# Design review: a minibinder against a Pseudomonadota histidine kinase

The target was a histidine kinase from Pseudomonadota, possibly a single domain of it.

Target sequence: MTRYLVSEENPSGRKLEDILLELRADVLLRCTKISHDLRPEALHVLANNVKVLEHLTEAIELAQDSSHLLNRAFGPSQADKGGPPRIGEA

Starting binder sequence: GKRTLIDILLELAEVLKGNPKAQRIIYAKALKRLKEEGEDEEEYEKIYEDAVEVFGGSEEEFDEWVEENF

The predicted pose of the binder on its target:
């Protein structure tokens, strides 16, 4: 099974922060779908999804920080161009 | 970062007009994040006033609801 993240074994994969940004956008869209649902179960799911938005935001920040650190220390990644992936990138 | 999350939550609260039980969940999280940042008391108070209005009770009743459910 192909991994999601860009690597030597999966050069068509994606950067971690890019995948997380897309997931956050999808979760936000899902939260908008309950605009007329007052059921306690729907409100509980909404509360969980709001926590998911928070955690994704924090994960995005960490992934971006790791990418910036590696860029400063080792230069820009070459993994999406067929080069070796860096530790902590992907 | 955290400011981006607050912006997302405020947009979501606007989209959820018509569902005050959902809106109070969104406002409670946004207010908590604003308090943790501690940078803009005027924005906190403005959003707090909106949250209490959506809640439909007193400030004390809203605060108690937040403590009980959050």

All structures and binding outcomes here are predictions, with no experimental measurements behind them.

## The binder's loop and its flanking helices

The first mutant, V15K+N19K+I25G+R33F, was a far poorer predicted binder than the starting design. In the binder's loop, N19 had hydrogen-bonded to the backbone of target I34 and D37 and rested against target L38. Binder V15 and I25 had met target T32 and A47, respectively, while binder R33 had formed salt bridges with target E54 and E58. The mutant could not be placed reliably on the target, and with polar and nonpolar contacts altered together, no single swap could be blamed.

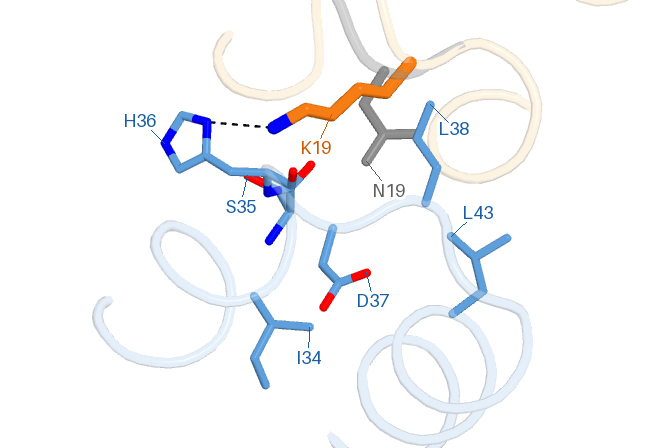
Binder swap N19K beside target I34 through L38, with the old side chain in gray, the new one in orange and target residues in blue. Here and below, any dashes link polar atoms that lie close in one sampled model; the discussion ignores those that don't recur across predictions.

With L12P+N19V+A22R+R33S, predicted affinity fell steeply. Binder L12 had lain against target L28, C31 and T32, and a proline there probably disturbed the first helix as well. Valine at 19 had no side chain capable of hydrogen bonding, serine at 33 could not form salt bridges, and arginine added bulk where binder A22 had just grazed target L43 and L46. No dependable complex emerged to distinguish these possible causes.

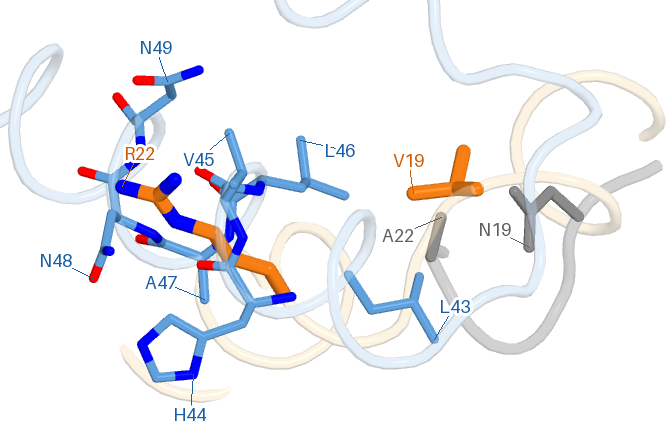
Binder swaps N19V+A22R, laid onto the parent's pose, near target L43 through N49.

N19K+A22S+K29A+E36L also brought a large predicted loss. Besides replacing the loop asparagine and nearby A22, it shortened binder K29, which had leaned on target V50 and formed a salt bridge with target E54. Binder E36 had made no lasting contact. The mutant's binding geometry was uncertain, but the earlier contacts made positions 19 and 29 the likelier sources of the loss.

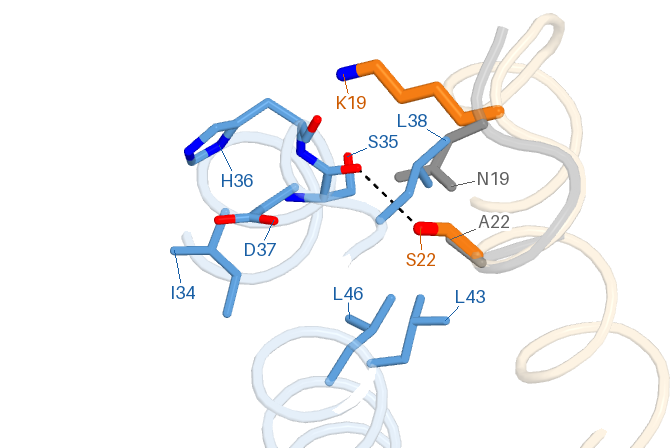
Binder swaps N19K+A22S with target I34 through L38, L43 and L46.

The single swap I8Q was expected to hurt binding. On the binder's first helix, isoleucine had sat against target R24 and L28; glutamine kept only the L28 contact. Elsewhere, binder K29 came close to the similarly charged target K51. A polar amide was probably a worse match than isoleucine for a surface made of leucine and the hydrocarbon stem of arginine.

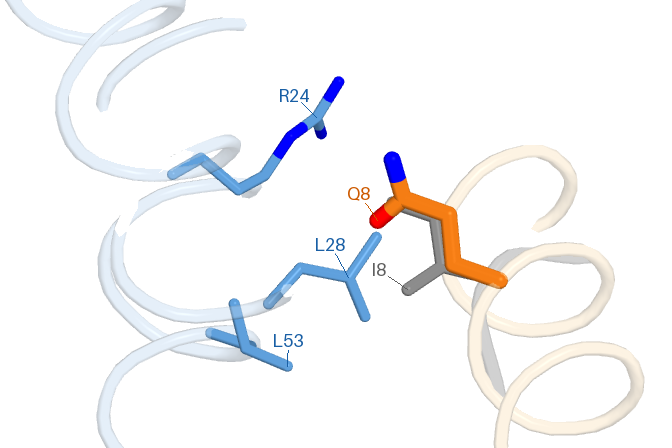
Binder swap I8Q beside target R24, L28 and L53.

For G1D+I8T+L9F+R33E, predicted affinity fell a long way, and no clear binding mode remained. Binder G1 had made a backbone hydrogen bond to target E61, and binder R33 had paired with target E54 and E58, so both new acidic residues risked repulsion. Threonine offered less nonpolar surface at position 8, while phenylalanine enlarged binder L9, which had only brushed target V50. Their separate effects were unresolved.

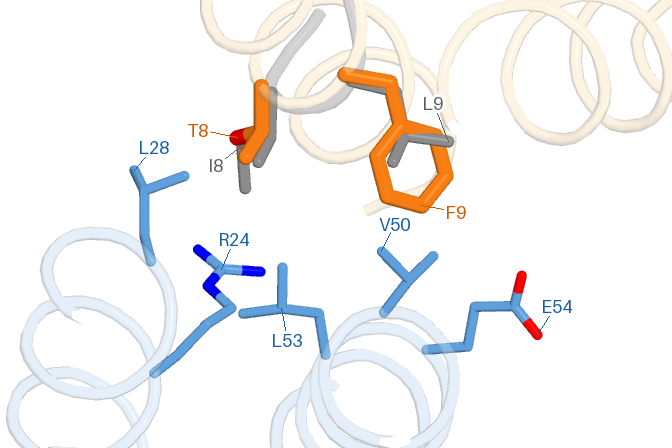
Binder swaps I8T+L9F with target R24, L28, V50, L53 and E54.

K2L+V15I+K21N+I25L left predicted affinity essentially unchanged. Binder position 2 lost its backbone hydrogen bond to target E61, but I15 still met target T32 and N21 still met target L43. Binder L25 reached target L43 in addition to A47, while binder L5 lost touch with target L53. Either these positions tolerated the swaps or small gains and losses cancelled. The starting design remained the parent sequence.

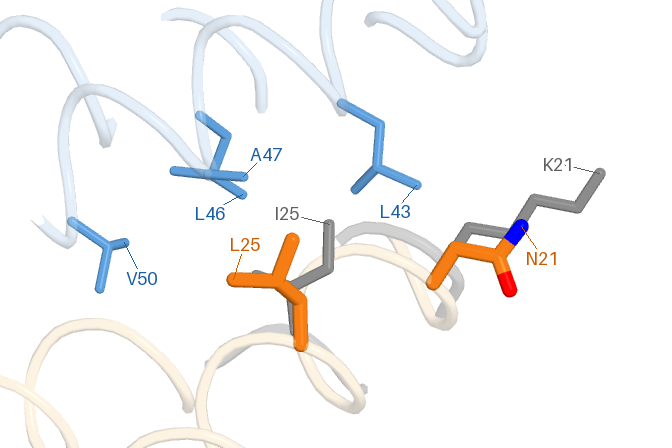
Binder swaps I25L+K21N near target L43, L46, A47 and V50.

On its own, N19Q made a much poorer predicted binder. Glutamine preserved the amide of asparagine and added just one methylene group, yet the binder no longer had a credible placement. This suggested that the hydrogen bonds to the backbone of target I34 and D37, or the shape of the binder's loop, depended on the exact geometry of asparagine. It also made N19 a plausible contributor to the losses in the earlier mutants that had replaced it.

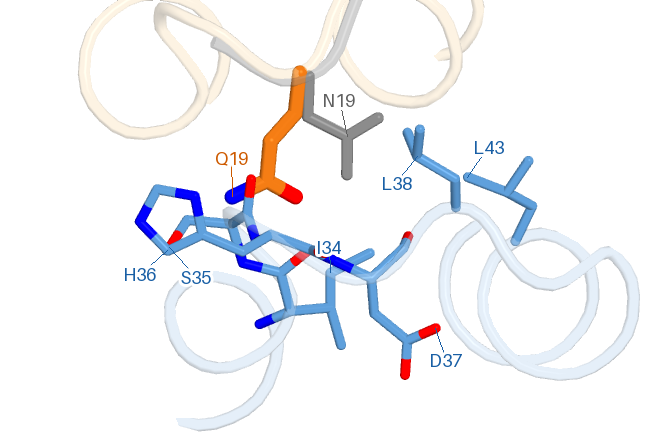
Binder swap N19Q, laid onto the parent's pose, beside target I34 through L38.

## The ends of the first helix and the charged periphery

L5F raised predicted affinity and was carried into the parent sequence. Near the start of the binder's first helix, leucine had nestled against target L53, E54 and T57, and phenylalanine touched the same residues. With no new partner to explain the gain, a reasonable inference was that the broader ring covered this patch more fully, including the nonpolar portions of the glutamate and threonine.

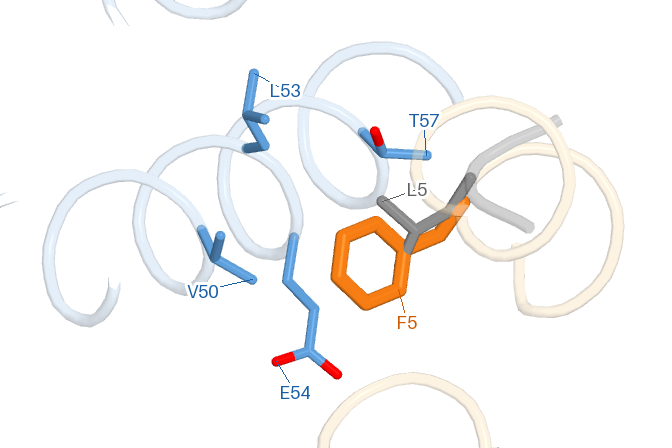
Binder swap L5F against target V50, L53, E54 and T57.

K46E was about neutral for predicted binding and was not kept. The position lay on the binder's third helix, where neither lysine nor glutamate made sustained contact with the target. That probably explained why even a charge reversal mattered so little.

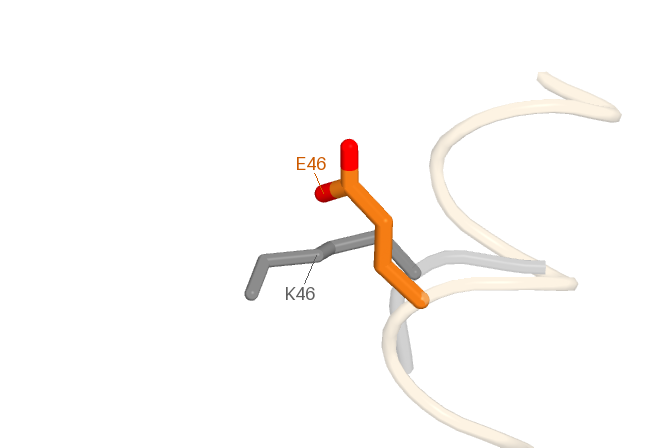
Binder swap K46E, with no target residue close enough to be drawn.

L16A gave a predicted gain and joined F5 in the parent sequence. At the end of the binder's first helix, leucine had pressed against target I34 and S35, whereas alanine only skimmed target S35 and H36. Its neighbours adjusted: binder V15 gained a backbone hydrogen bond to target H36, and binder N19 exchanged the backbone of target I34 for that of S35. Binder I26 lost its contact with target L46. Replacing leucine may have let the binder settle more favorably against the target's loop, which did not establish that position 16 had to be small.

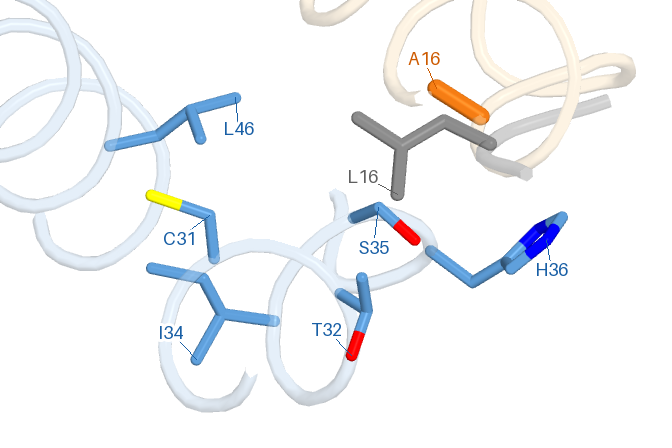
Binder swap L16A among target C31, T32, I34, S35, H36 and L46.

Against this parent sequence, F5L+I8V+E14R+K29A was expected to hurt badly. Binder L5 kept the partners of phenylalanine but undid an earlier predicted gain. The shorter V8 retained target L28 and lost target R24, as glutamine had. Binder A29 gave up the salt bridge to target E54 and scarcely reached target V50, while position 14 engaged the target in neither form. Reduced packing at positions 5, 8 and 29, together with the missing charge pair, probably added up.

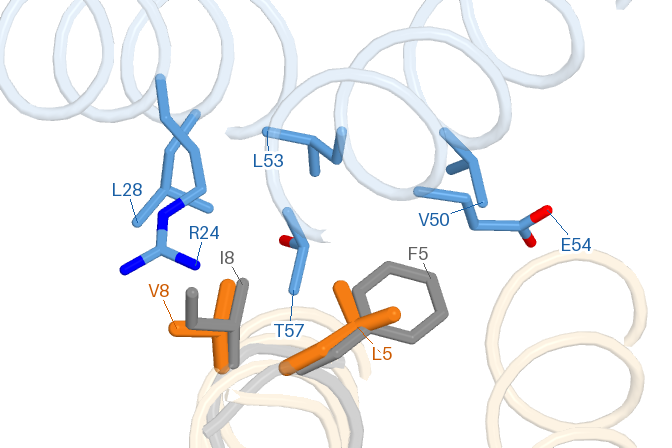
Binder swaps F5L+I8V with target R24, L28, V50, L53, E54 and T57.

## The second helix and its neighbours

Predicted affinity held level with E36H. In the parent sequence, binder E36 on the second helix had sat near target E54, placing like charges together. Histidine removed that pairing without forming a steady contact of its own, and binder R33 picked up a salt bridge to target E61. Both changes looked favorable, so the contacts did not explain the flat result. The swap was not retained.

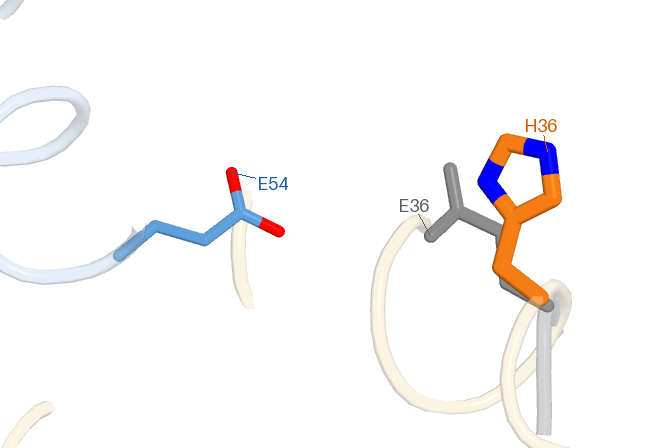
Binder swap E36H near target E54.

K2R+A16Y+A22G+K29F was a better predicted binder and became the parent sequence, with F5 still in place. Binder Y16 lay against target C31, S35 and L46 and hydrogen-bonded to the backbone of C31, a setting suited to a ring with a polar tip. Binder F29 traded the salt bridge with target E54 for packing across target A47, V50 and K51, whose hydrocarbon surfaces could accommodate an aromatic side chain.

Binder R2 made a backbone hydrogen bond to target E61, where K2 had by then lacked a stable partner, and G22 stayed in light contact with target L43 and L46. Binder I26 regained target L46, while V15 lost its hydrogen bond to target H36. The new aromatic contacts were an appealing explanation, but none of these swaps was tested alone, so the credit belonged to the set.

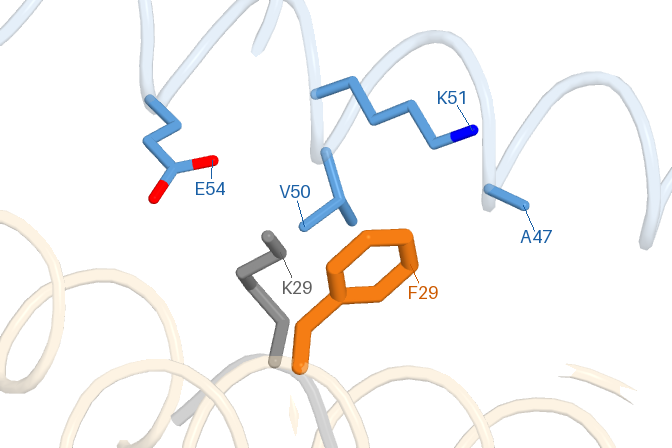
Binder swap K29F against target A47, V50, K51 and E54.

K35E made no appreciable difference to predicted affinity, and the parent sequence stood. Although binder K35 shared the second helix with F29 and R33, neither it nor the glutamate engaged the target consistently. As at position 46, a charge reversal outside the contact surface appeared to be tolerated.

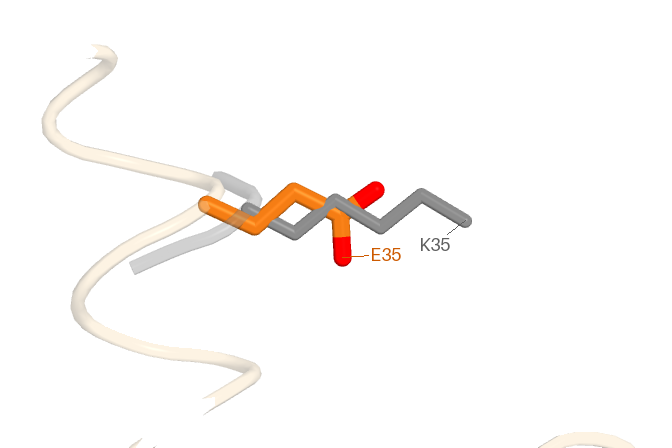
Binder swap K35E, with no target residue near enough to appear.

## Around the target's loop

A large predicted loss followed R2K+Y16S+N19W+F29Q. Binder N19 had been bonded to the backbone of target S35 and D37, an arrangement that bulky tryptophan was unlikely to reproduce. Serine and glutamine removed the rings that had covered the patches around target C31 and V50, while R2K restored the starting residue. No trustworthy pose was obtained. Given N19Q, the loop swap might have sufficed, though this mutant could not show that.

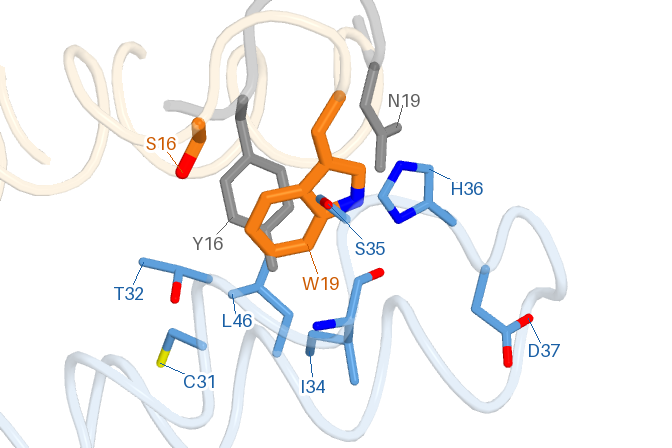
Binder swaps N19W+Y16S with target C31, T32, I34 through D37 and L46.

I8V+Y16A+N19K+F29A lowered predicted affinity sharply. It trimmed binder side chains facing target R24, C31 and V50 and put a long, charged lysine in place of the loop asparagine, leaving the binder's position undetermined. Alanine at 16 had been a predicted improvement over leucine in an earlier background, so suspicion fell more on the other swaps or on the combination.

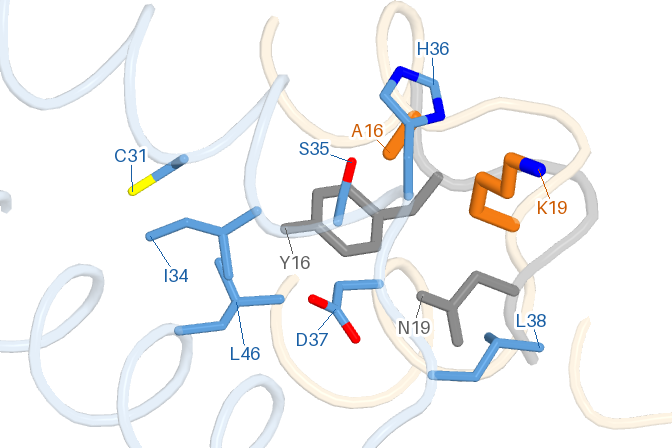
Binder swaps N19K+Y16A beside target C31, I34 through L38 and L46.

G1K+L9F+V15Q+Y16N was a far poorer predicted binder, even with N19 intact. Binder L9 had rested on target V50 and binder V15 on target T32, while G1 had made only glancing contact with target T57 and E61. Phenylalanine may have crowded position 9, and the polar residues at 15 and 16 probably gave up nonpolar packing around target C31 and T32. Without a reliable model of the complex, these explanations remained tentative.

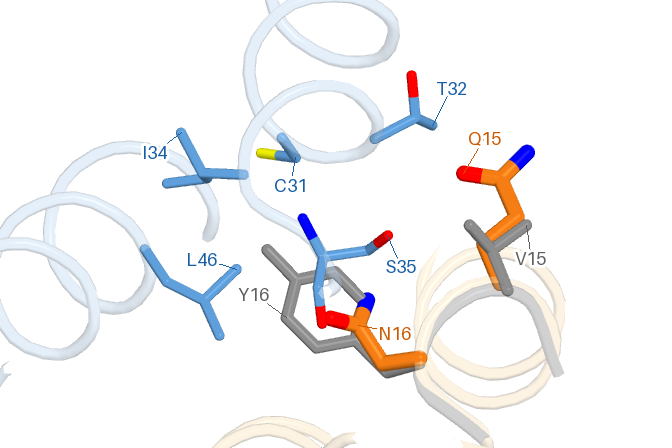
Binder swaps Y16N+V15Q, laid onto the parent's pose, near target C31, T32, I34, S35 and L46.

## The interface as a whole

The best design carried K2R+L5F+L16Y+A22G+K29F relative to the start. It was a far better predicted binder than the starting design, and its interface was modelled with confidence.

Final binder sequence: GRRTFIDILLELAEVYKGNPKGQRIIYAFALKRLKEEGEDEEEYEKIYEDAVEVFGGSEEEFDEWVEENF

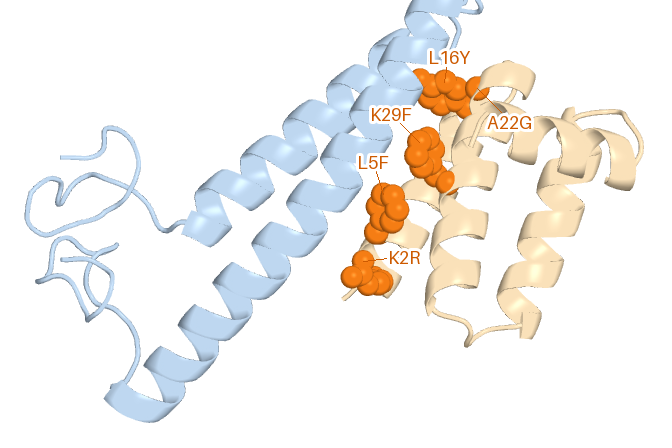
The whole final complex, with the target in pale blue, the binder in pale orange and side chains that differ from the start as orange spheres.

The predictions favored a largely nonpolar binder face beside a precisely placed polar loop residue. The clearest evidence supported asparagine at binder position 19, bonded to the backbone of target S35 and D37; phenylalanine at 5, against target V50, L53, E54 and T57; and isoleucine at 8, spanning target R24 and L28. Tyrosine at 16 and phenylalanine at 29 were favored as part of a set with binder R2 and G22, and alanine had also outperformed leucine at 16.

Binder L9, L12, V15, I25 and I26 completed the nonpolar face, and R33 supplied a positive charge opposite target E54 and E58, although none was tested individually. Charge changes at binder positions 35, 36 and 46 offered no clear predicted benefit. The predictions argued most directly against replacing N19, even with glutamine, and against a polar amide at position 8. More tentatively, since the evidence came from combined swaps, they disfavored shrinking several packing residues at once, phenylalanine at 9, proline within the first helix, and acidic side chains facing target E54, E58 and E61.